Antibody replacements against a Sphingomonas AlpA family protein

The target was an AlpA family phage regulatory protein from Sphingomonas: MSAANRIEGRAGGDAFEPISVRIPTAVAMTGFSRSRIYELIATGEIEIAKDRRSTLILVSSLREAVRRRIVARDLPIG

The starting antibody Fv, numbered sequentially along its heavy (H:) and light (L:) chains, was: VH: DVQLKQSGSSLVQPSQSLSVTCTVSGFSLTSVSVHWVRQSPGKGLEWLGVIRSRGSTLYNAAFISRLSITKDNSKSQVFFKMNSLQARDTAIYYCARQDVRIGGPIGMDYWGQGTSVTVSS VL: DIQVTQTPSSLSASLGGKVTITCKTSQDVLDLLAWYQHKPGKGPRLLIHYASRLAPGIPSRFSGSGSGRDYSFSISNLEPEDIATYYCLQMILEWTFGGGTKLEIK

The predicted pose of the binder on its target:
């Protein structure tokens, strides 16, 4: 079975994670403020696509941004 | 050595397409965003779009119907294509790097040398 | 679309003087605003990011301030190398440059 090619437009099962989310959902999922989400989009860490007027955040980029904060430590201001 | 090298200058006839290749070195395309900006006599600098580290794109709405940015990470190349050029599209076209890192500067830090594009009949 | 209005479009000033350039945006850009210097024959140079932070290697005679929809950029102790065109850049989603300010030293 080639699941990637089996049915275009056919939704996967409940085990599939969302490919993208809207900004309010990204805020809720991560605990980042709305301002912080826009900042991370501007720095290029969080990737987006536009659907008409809606901004869709690529979930894989959102996860990586959170992961980097978990393993990264802030350096002293110096 | 961080470098962005662009394909050379073009003379383009009206309604034709522009293709510019930006070849990068000193960094991986999987760790940066690459932006395209043009400088025209009438409008100064104008942001055209971006291809991000994971391959997603965002375009200036004024250009979205005729602009395509793609890349090949293994060849360290970014491809800019713009269709249906007219005289007002005469400009210098730049690719520019934005390094994606925690605590880094926001914005474009390294720029290609520019590709001069003249649209004439 | 976020509209960016940069004023003035041109400036003339004396060596050692100070100039100020402003950018107004049509909506709050959350301090996601940068200032660039552009000289003929060269790519633009990042001076200020996050509205007020100096980019690496930029002298402190360059400064930025503002918030919300109103931002300012200043150059103190003007030097001949400061002859350039200056641009603000807003970075909410689709990026937008201001119209530019051509600085001349008299």
């Amino acid at each position: 079975m080639s699941a990637a090619n089996r049915i275009e437009g056919r939704a996967g099962g409940d085990a599939f994670e969302p490919i993208s989310v809207r900004i309010p959902t990204a805020v809720a999922m991560t605990g980042f403020s709305r301002s912080r989400i826009y900042e991370l989009i501007a720095t290029g860490e969080i990737e987006i696509a536009k659907d008409r007027r809606s901004t869709l955040i690529l979930v894989s980029s959102l996860r990586e941004a959170v992961r980097r904060r978990i393993v990264a430590r802030d350096l002293p201001i110096g | 050595d961080v470098q962005l090298k662009q394909s050379g200058s073009s003379l383009v006839q009206p309604s034709q397409s522009l293709s510019v290749t930006c070849t990068v070195s000193g960094f991986s395309l999987t760790s940066v965003s690459v932006h395209w900006v043009r400088q025209s006599p009438g409008k100064g600098l104008e942001w055209l779009g971006v291809i991000r580290s994971r391959g997603s794109t965002l375009y200036n709405a004024a250009f979205i119907s005729r602009l395509s940015i793609t890349k090949d990470n293994s060849k360290s190349q970014v491809f800019f294509k713009m269709n249906s050029l007219q005289a007002r599209d005469t400009a210098i076209y730049y690719c520019a790097r934005q390094d994606v890192r925690i605590g880094g500067p926001i914005g474009m830090d390294y720029w290609g040398q520019g590709t001069s594009v003249t649209v004439s009949s | 679309d976020i509209q960016v209005t940069q004023t003035p479009s041109s400036l003339s000033a004396s060596l050692g003087g100070k100039v100020t350039i402003t950018c107004k945006t049509s909506q709050d850009v959350l301090d996601l605003l940068a200032w660039y210097q552009h000289k003929p024959g060269k790519g633009p140079r990042l001076l200020i990011h996050y509205a007020s932070r100096l980019a690496p290697g930029i002298p402190s005679r360059f400064s930025g301030s503002g918030s919300g929809r109103d931002y300012s950029f200043s150059i103190s102790n003007l030097e001949p190398e400061d002859i350039a065109t200056y641009y603000c850049l807003q970075m909410i989603l689709e990026w937008t440059f201001g119209g530019g300010t051509k600085l001349e030293i008299k």

All structures and binding effects described here were predicted by computation, and none was measured.

Candidate 1 combined S to Q at position H:53 with L to R at position H:58, both in CDR-H2. The serine had hydrogen-bonded to target E47, and the leucine had rested against target K50. Against the parent sequence (the best design so far), the pair likely lost heavily on binding. No reliable pose emerged, though arginine beside K50 might have been repelled.

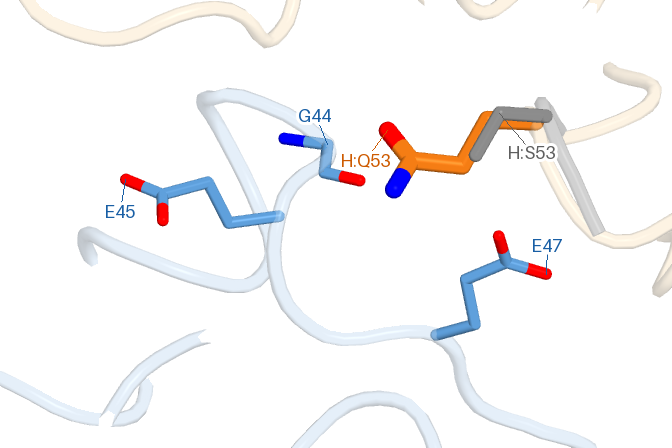
S to Q at H:53, overlaid on the earlier pose near G44, E45 and E47, with the old side chain gray, the new one orange and target residues blue. In every panel, a dashed line is a polar contact in that particular model; some don't hold up in repeat predictions, and the text doesn't count them.

Candidate 2 carried R to Y at H:54 and L to Y at L:32. The arginine had touched target E47 and S61, and the leucine Y38, E39 and A42. The predicted interaction with the target suffered greatly. The pose was uncertain, and either ring might have crowded its site.

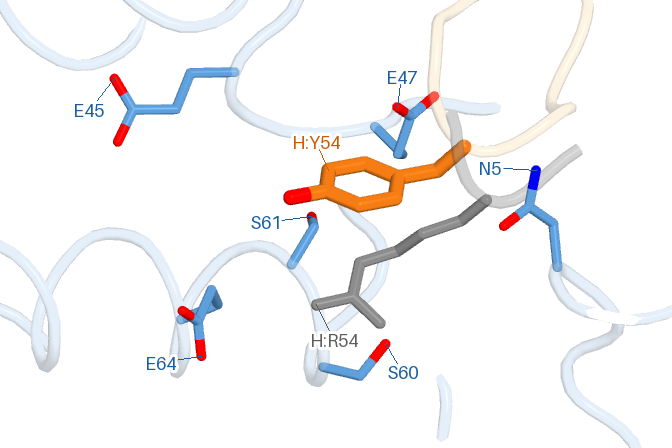
R to Y at H:54, with target E47, S60 and S61.

Candidate 3 changed I to N at H:106, a CDR-H3 residue that had lain against target A42 and T43. Introducing it brought a decline in predicted binding. Asparagine held no lasting contact, and H:R52 and H:S53 lost their contacts with E47. A polar amide probably suited the small, partly nonpolar patch poorly.

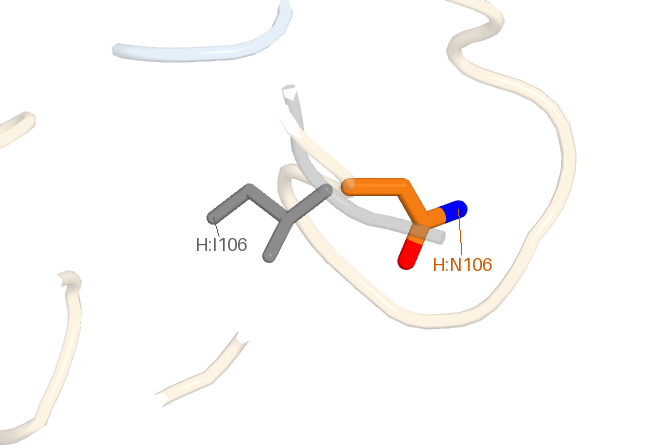
I to N at H:106, with the earlier binder overlaid on the new pose and no target residue near enough to draw.

Candidate 4 changed L to N at H:58, the neighbor of target K50. In the model, this seemed unfavorable to binding. No dependable pose resulted, but leucine plausibly covered the lysine's hydrocarbon stem better than asparagine could.

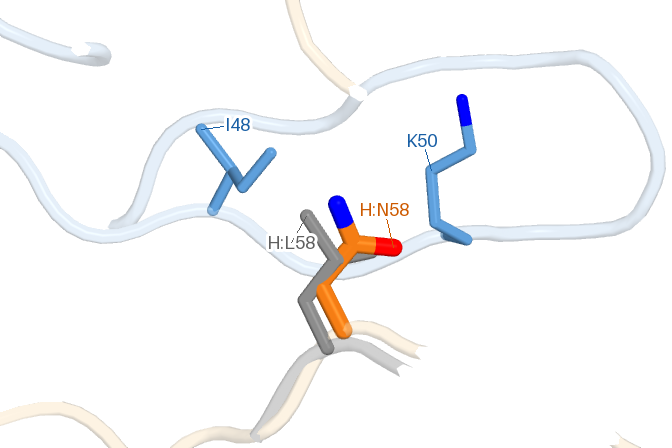
L to N at H:58, with target I48 and K50.

Candidate 5 changed I to L at H:102, which had nestled against target R68 and R69. The computed result was a setback. The new residue could not be placed with confidence. Since the two are isomers, shape probably mattered beyond hydrophobicity.

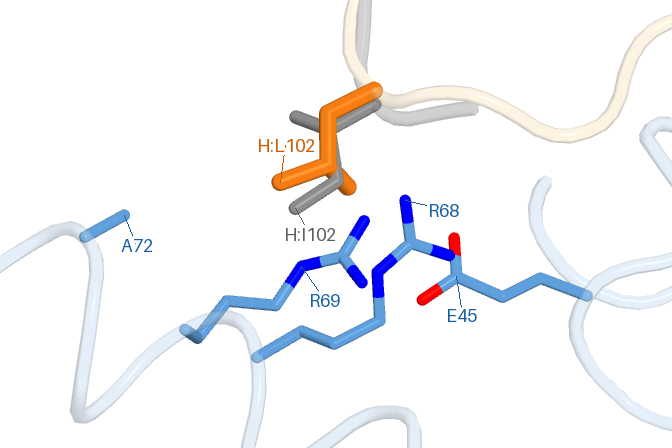
I to L at H:102, with target R68, R69 and A72.

Candidate 6 paired S to Y at H:56 with I to T at H:106. The serine had hydrogen-bonded to target E47, and the isoleucine had touched A42 and T43. With both, the modelled association seemed to deteriorate. Tyrosine lay against E47 without the hydrogen bond, and threonine reached only T43. H:R52 gained a salt bridge to E47, which apparently did not offset these losses and thinner CDR-H3 contact with E45 and R69.

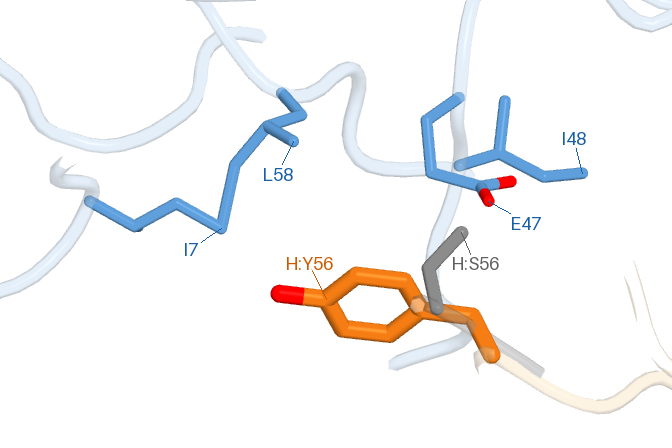
S to Y at H:56, with target E47, I48 and L58.

Candidate 7 changed S to T at H:56, the hydrogen-bond partner of target E47. Against the parent sequence, it likely won on binding, and it became the new parent. Threonine kept the bond and added packing on E47, while H:R54 gained a hydrogen bond to S60. The extra methyl group probably filled space without sacrificing the hydroxyl's role.

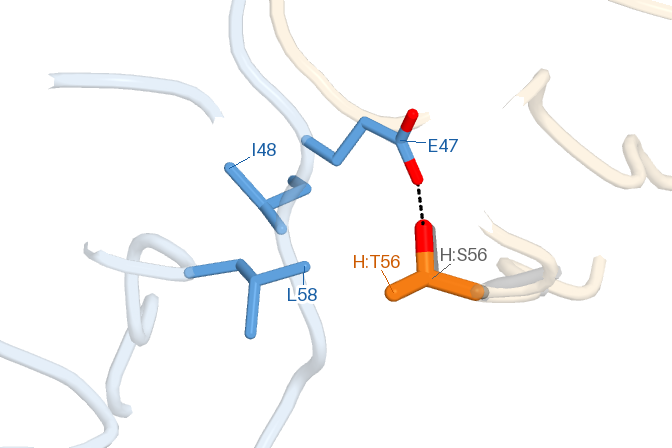
S to T at H:56, with target E47, I48 and L58.

Candidate 8 joined L to V at L:32 with Y to H at L:50. The leucine had spanned target Y38, E39 and A42, and the tyrosine had hydrogen-bonded to E39. The predicted interaction suffered severely. No trustworthy pose was found, though both shorter side chains might have fallen short of this helix.

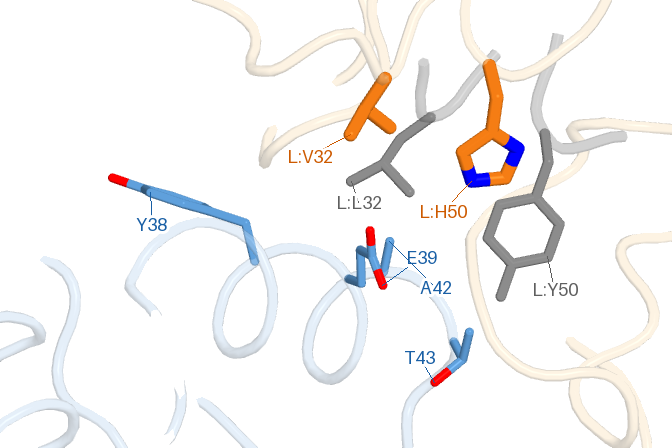
L to V at L:32 and Y to H at L:50, with target Y38, E39 and A42.

Candidate 9 made T to P at H:57 and W to R at L:95. The threonine had only grazed target I48 and A49, and the tryptophan A42. Introducing them lowered predicted binding. Arginine hydrogen-bonded to the A42 backbone, but proline made no stable contact. H:T56 lost packing on E47, H:I106 left T43, and L:Y50 lost its bond to E39, which together may have outweighed the gain.

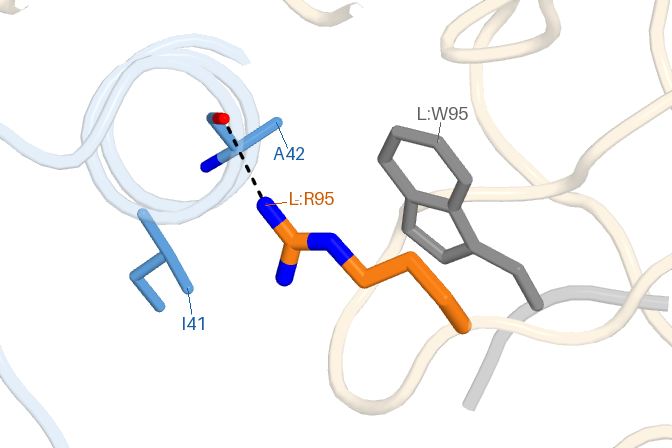
W to R at L:95, with target I41 and A42.

Candidate 10 combined I to G at H:102, beside target R68 and R69, with W to R at L:95, at the edge of A42. The pair seemed strongly unfavorable to modelled binding. The pose was unresolved, but glycine offered no side chain to cover the arginine stems and might have loosened the loop.

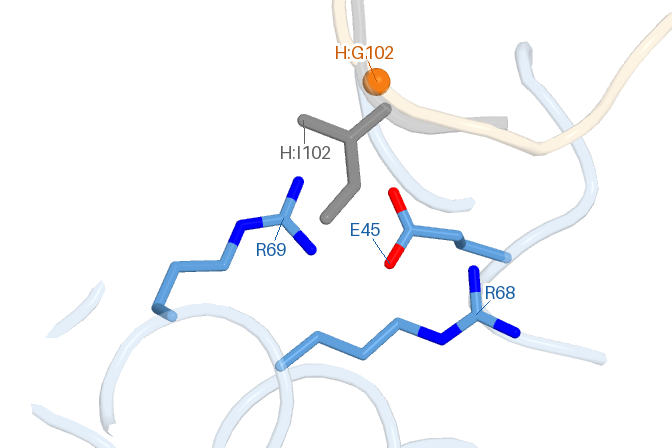
I to G at H:102, with target E45, R68 and R69.

Candidate 11 carried R to L at H:54 and V to K at H:100. The arginine had touched target E47, L58, S60 and S61, hydrogen-bonding to E47 and S60, while the valine had lain on G44 and E45. The predicted result was a large improvement, and this became the parent sequence. Leucine retained packing and the backbone bond at E47. Lysine kept valine's contacts and added a backbone hydrogen bond to R68, and its charge may have suited nearby E45. Bonds from H:Q98 to A42 and L:Y50 to E39 were lost, and neither replacement could be credited alone.

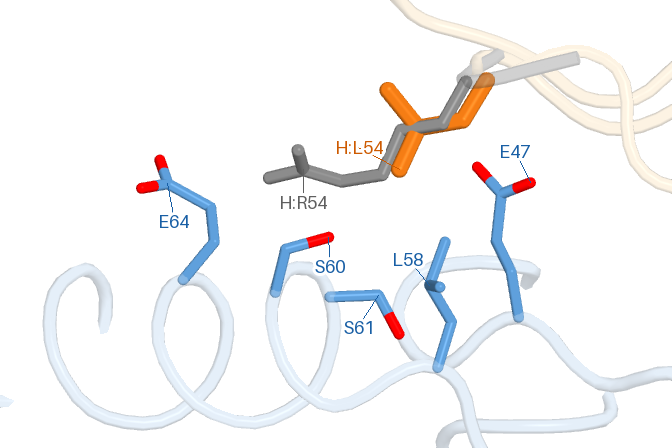
R to L at H:54, with target E47, L58, S60 and S61.

Candidate 12 made R to Y at H:52 and T to F at H:57. The arginine had touched target E47 and hydrogen-bonded to the I48 backbone, and the threonine had brushed I48. With both, the computed association seemed to improve, and they were carried forward. Tyrosine spread across G44, E47 and I48, while phenylalanine stayed peripheral. H:T56 and H:L58 also reached I48, so broader packing on this strand probably repaid the hydrogen bonds lost at H:52 and H:53.

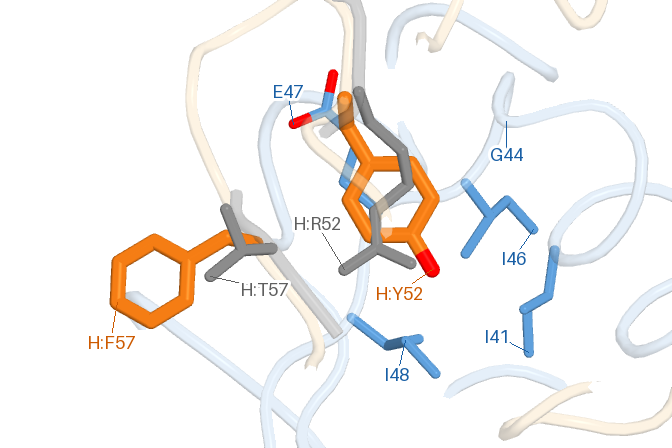
R to Y at H:52 and T to F at H:57, with target G44, E47 and I48.

Candidate 13 paired Q to Y at H:98, which had touched target T43, with L to I at L:32, which had covered Y38, E39 and A42. Against the parent sequence, it likely lost on binding by a wide margin. Tyrosine reached A42 as well as T43, but isoleucine lost A42, as did L:W95, and H:I106 left T43. The ring or the altered branching may have unsettled packing along this helix.

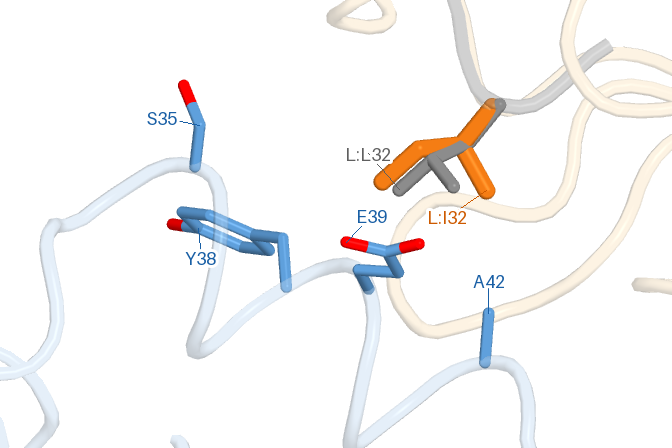
L to I at L:32, with target Y38, E39 and A42.

Candidate 14 made Y to K at H:52 and F to W at H:57. The tyrosine had covered target G44, E47 and I48, and the phenylalanine had skimmed I48 and A49. The predicted interaction suffered. Lysine hydrogen-bonded to the I41 backbone and touched E47 but gave up G44 and I48, while tryptophan remained marginal. Reduced packing was a plausible cause.

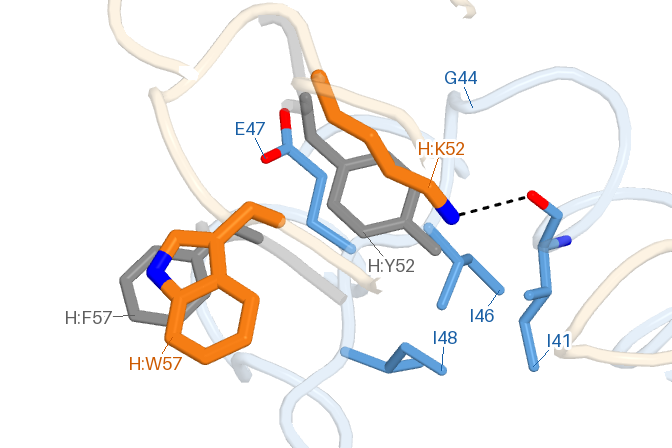
Y to K at H:52 and F to W at H:57, with target I41, G44, E47 and I48.

Candidate 15 combined L to F at L:30, against target S35 and Y38, with M to L at L:91, against A42. Introducing them produced no clear shift in predicted binding, and the parent sequence was retained. Phenylalanine kept the same contacts, while leucine only grazed A42, suggesting some tolerance at these sites.

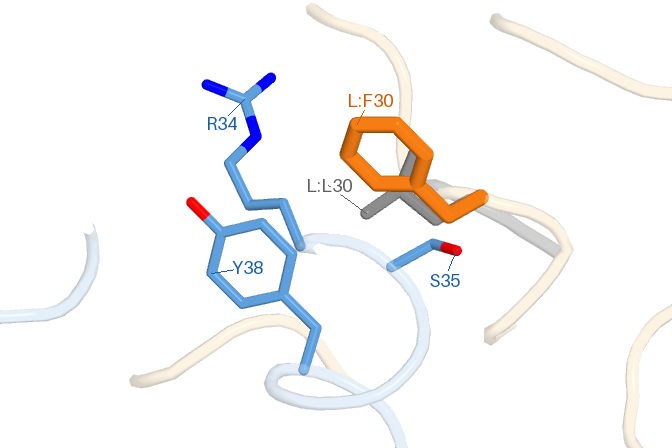
L to F at L:30, with target R34, S35 and Y38.

The best design overall was candidate 12, with a confidently modelled interface and far better predicted binding than the start. It carried H:Y52, H:L54, H:T56, H:F57 and H:K100: VH: DVQLKQSGSSLVQPSQSLSVTCTVSGFSLTSVSVHWVRQSPGKGLEWLGVIYSLGTFLYNAAFISRLSITKDNSKSQVFFKMNSLQARDTAIYYCARQDKRIGGPIGMDYWGQGTSVTVSS VL: DIQVTQTPSSLSASLGGKVTITCKTSQDVLDLLAWYQHKPGKGPRLLIHYASRLAPGIPSRFSGSGSGRDYSFSISNLEPEDIATYYCLQMILEWTFGGGTKLEIK

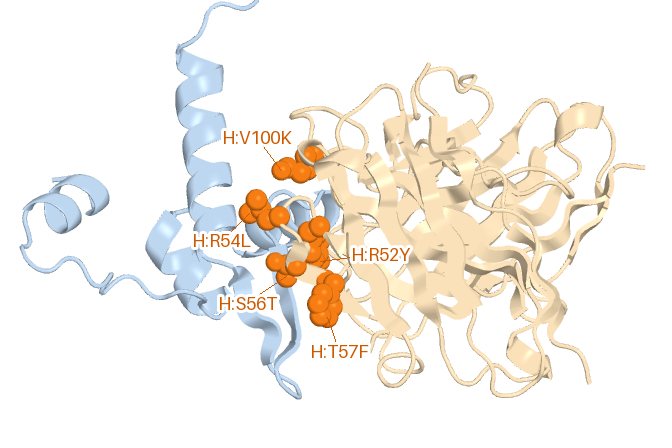
The final complex, with the target pale blue, the binder pale orange and side chains differing from the start as orange spheres.

The predictions favored close packing around a few hydrogen bonds. At the target's E47 to K50 strand, that meant backbone bonds from H:53 and H:54, a small hydroxyl-bearing threonine at H:56 and leucine at H:58. An aromatic at H:52 and leucine at H:54 were also favored, each as part of a pair. Target E45, R68 and R69 were best met by lysine at H:100, also introduced in a pair, and isoleucine at H:102. The Y38 to T43 helix favored isoleucine at H:106 and, on paired evidence, leucine at L:32, tyrosine at L:50, tryptophan at L:95 and glutamine at H:98.

The predictions argued against asparagine at H:58 or H:106 and leucine at H:102. Every candidate that altered L:32, placed arginine at L:95 or put tyrosine at H:56 also fared worse, although a second replacement always accompanied these. New polar bonds were no guarantee of better predicted binding when packing was lost.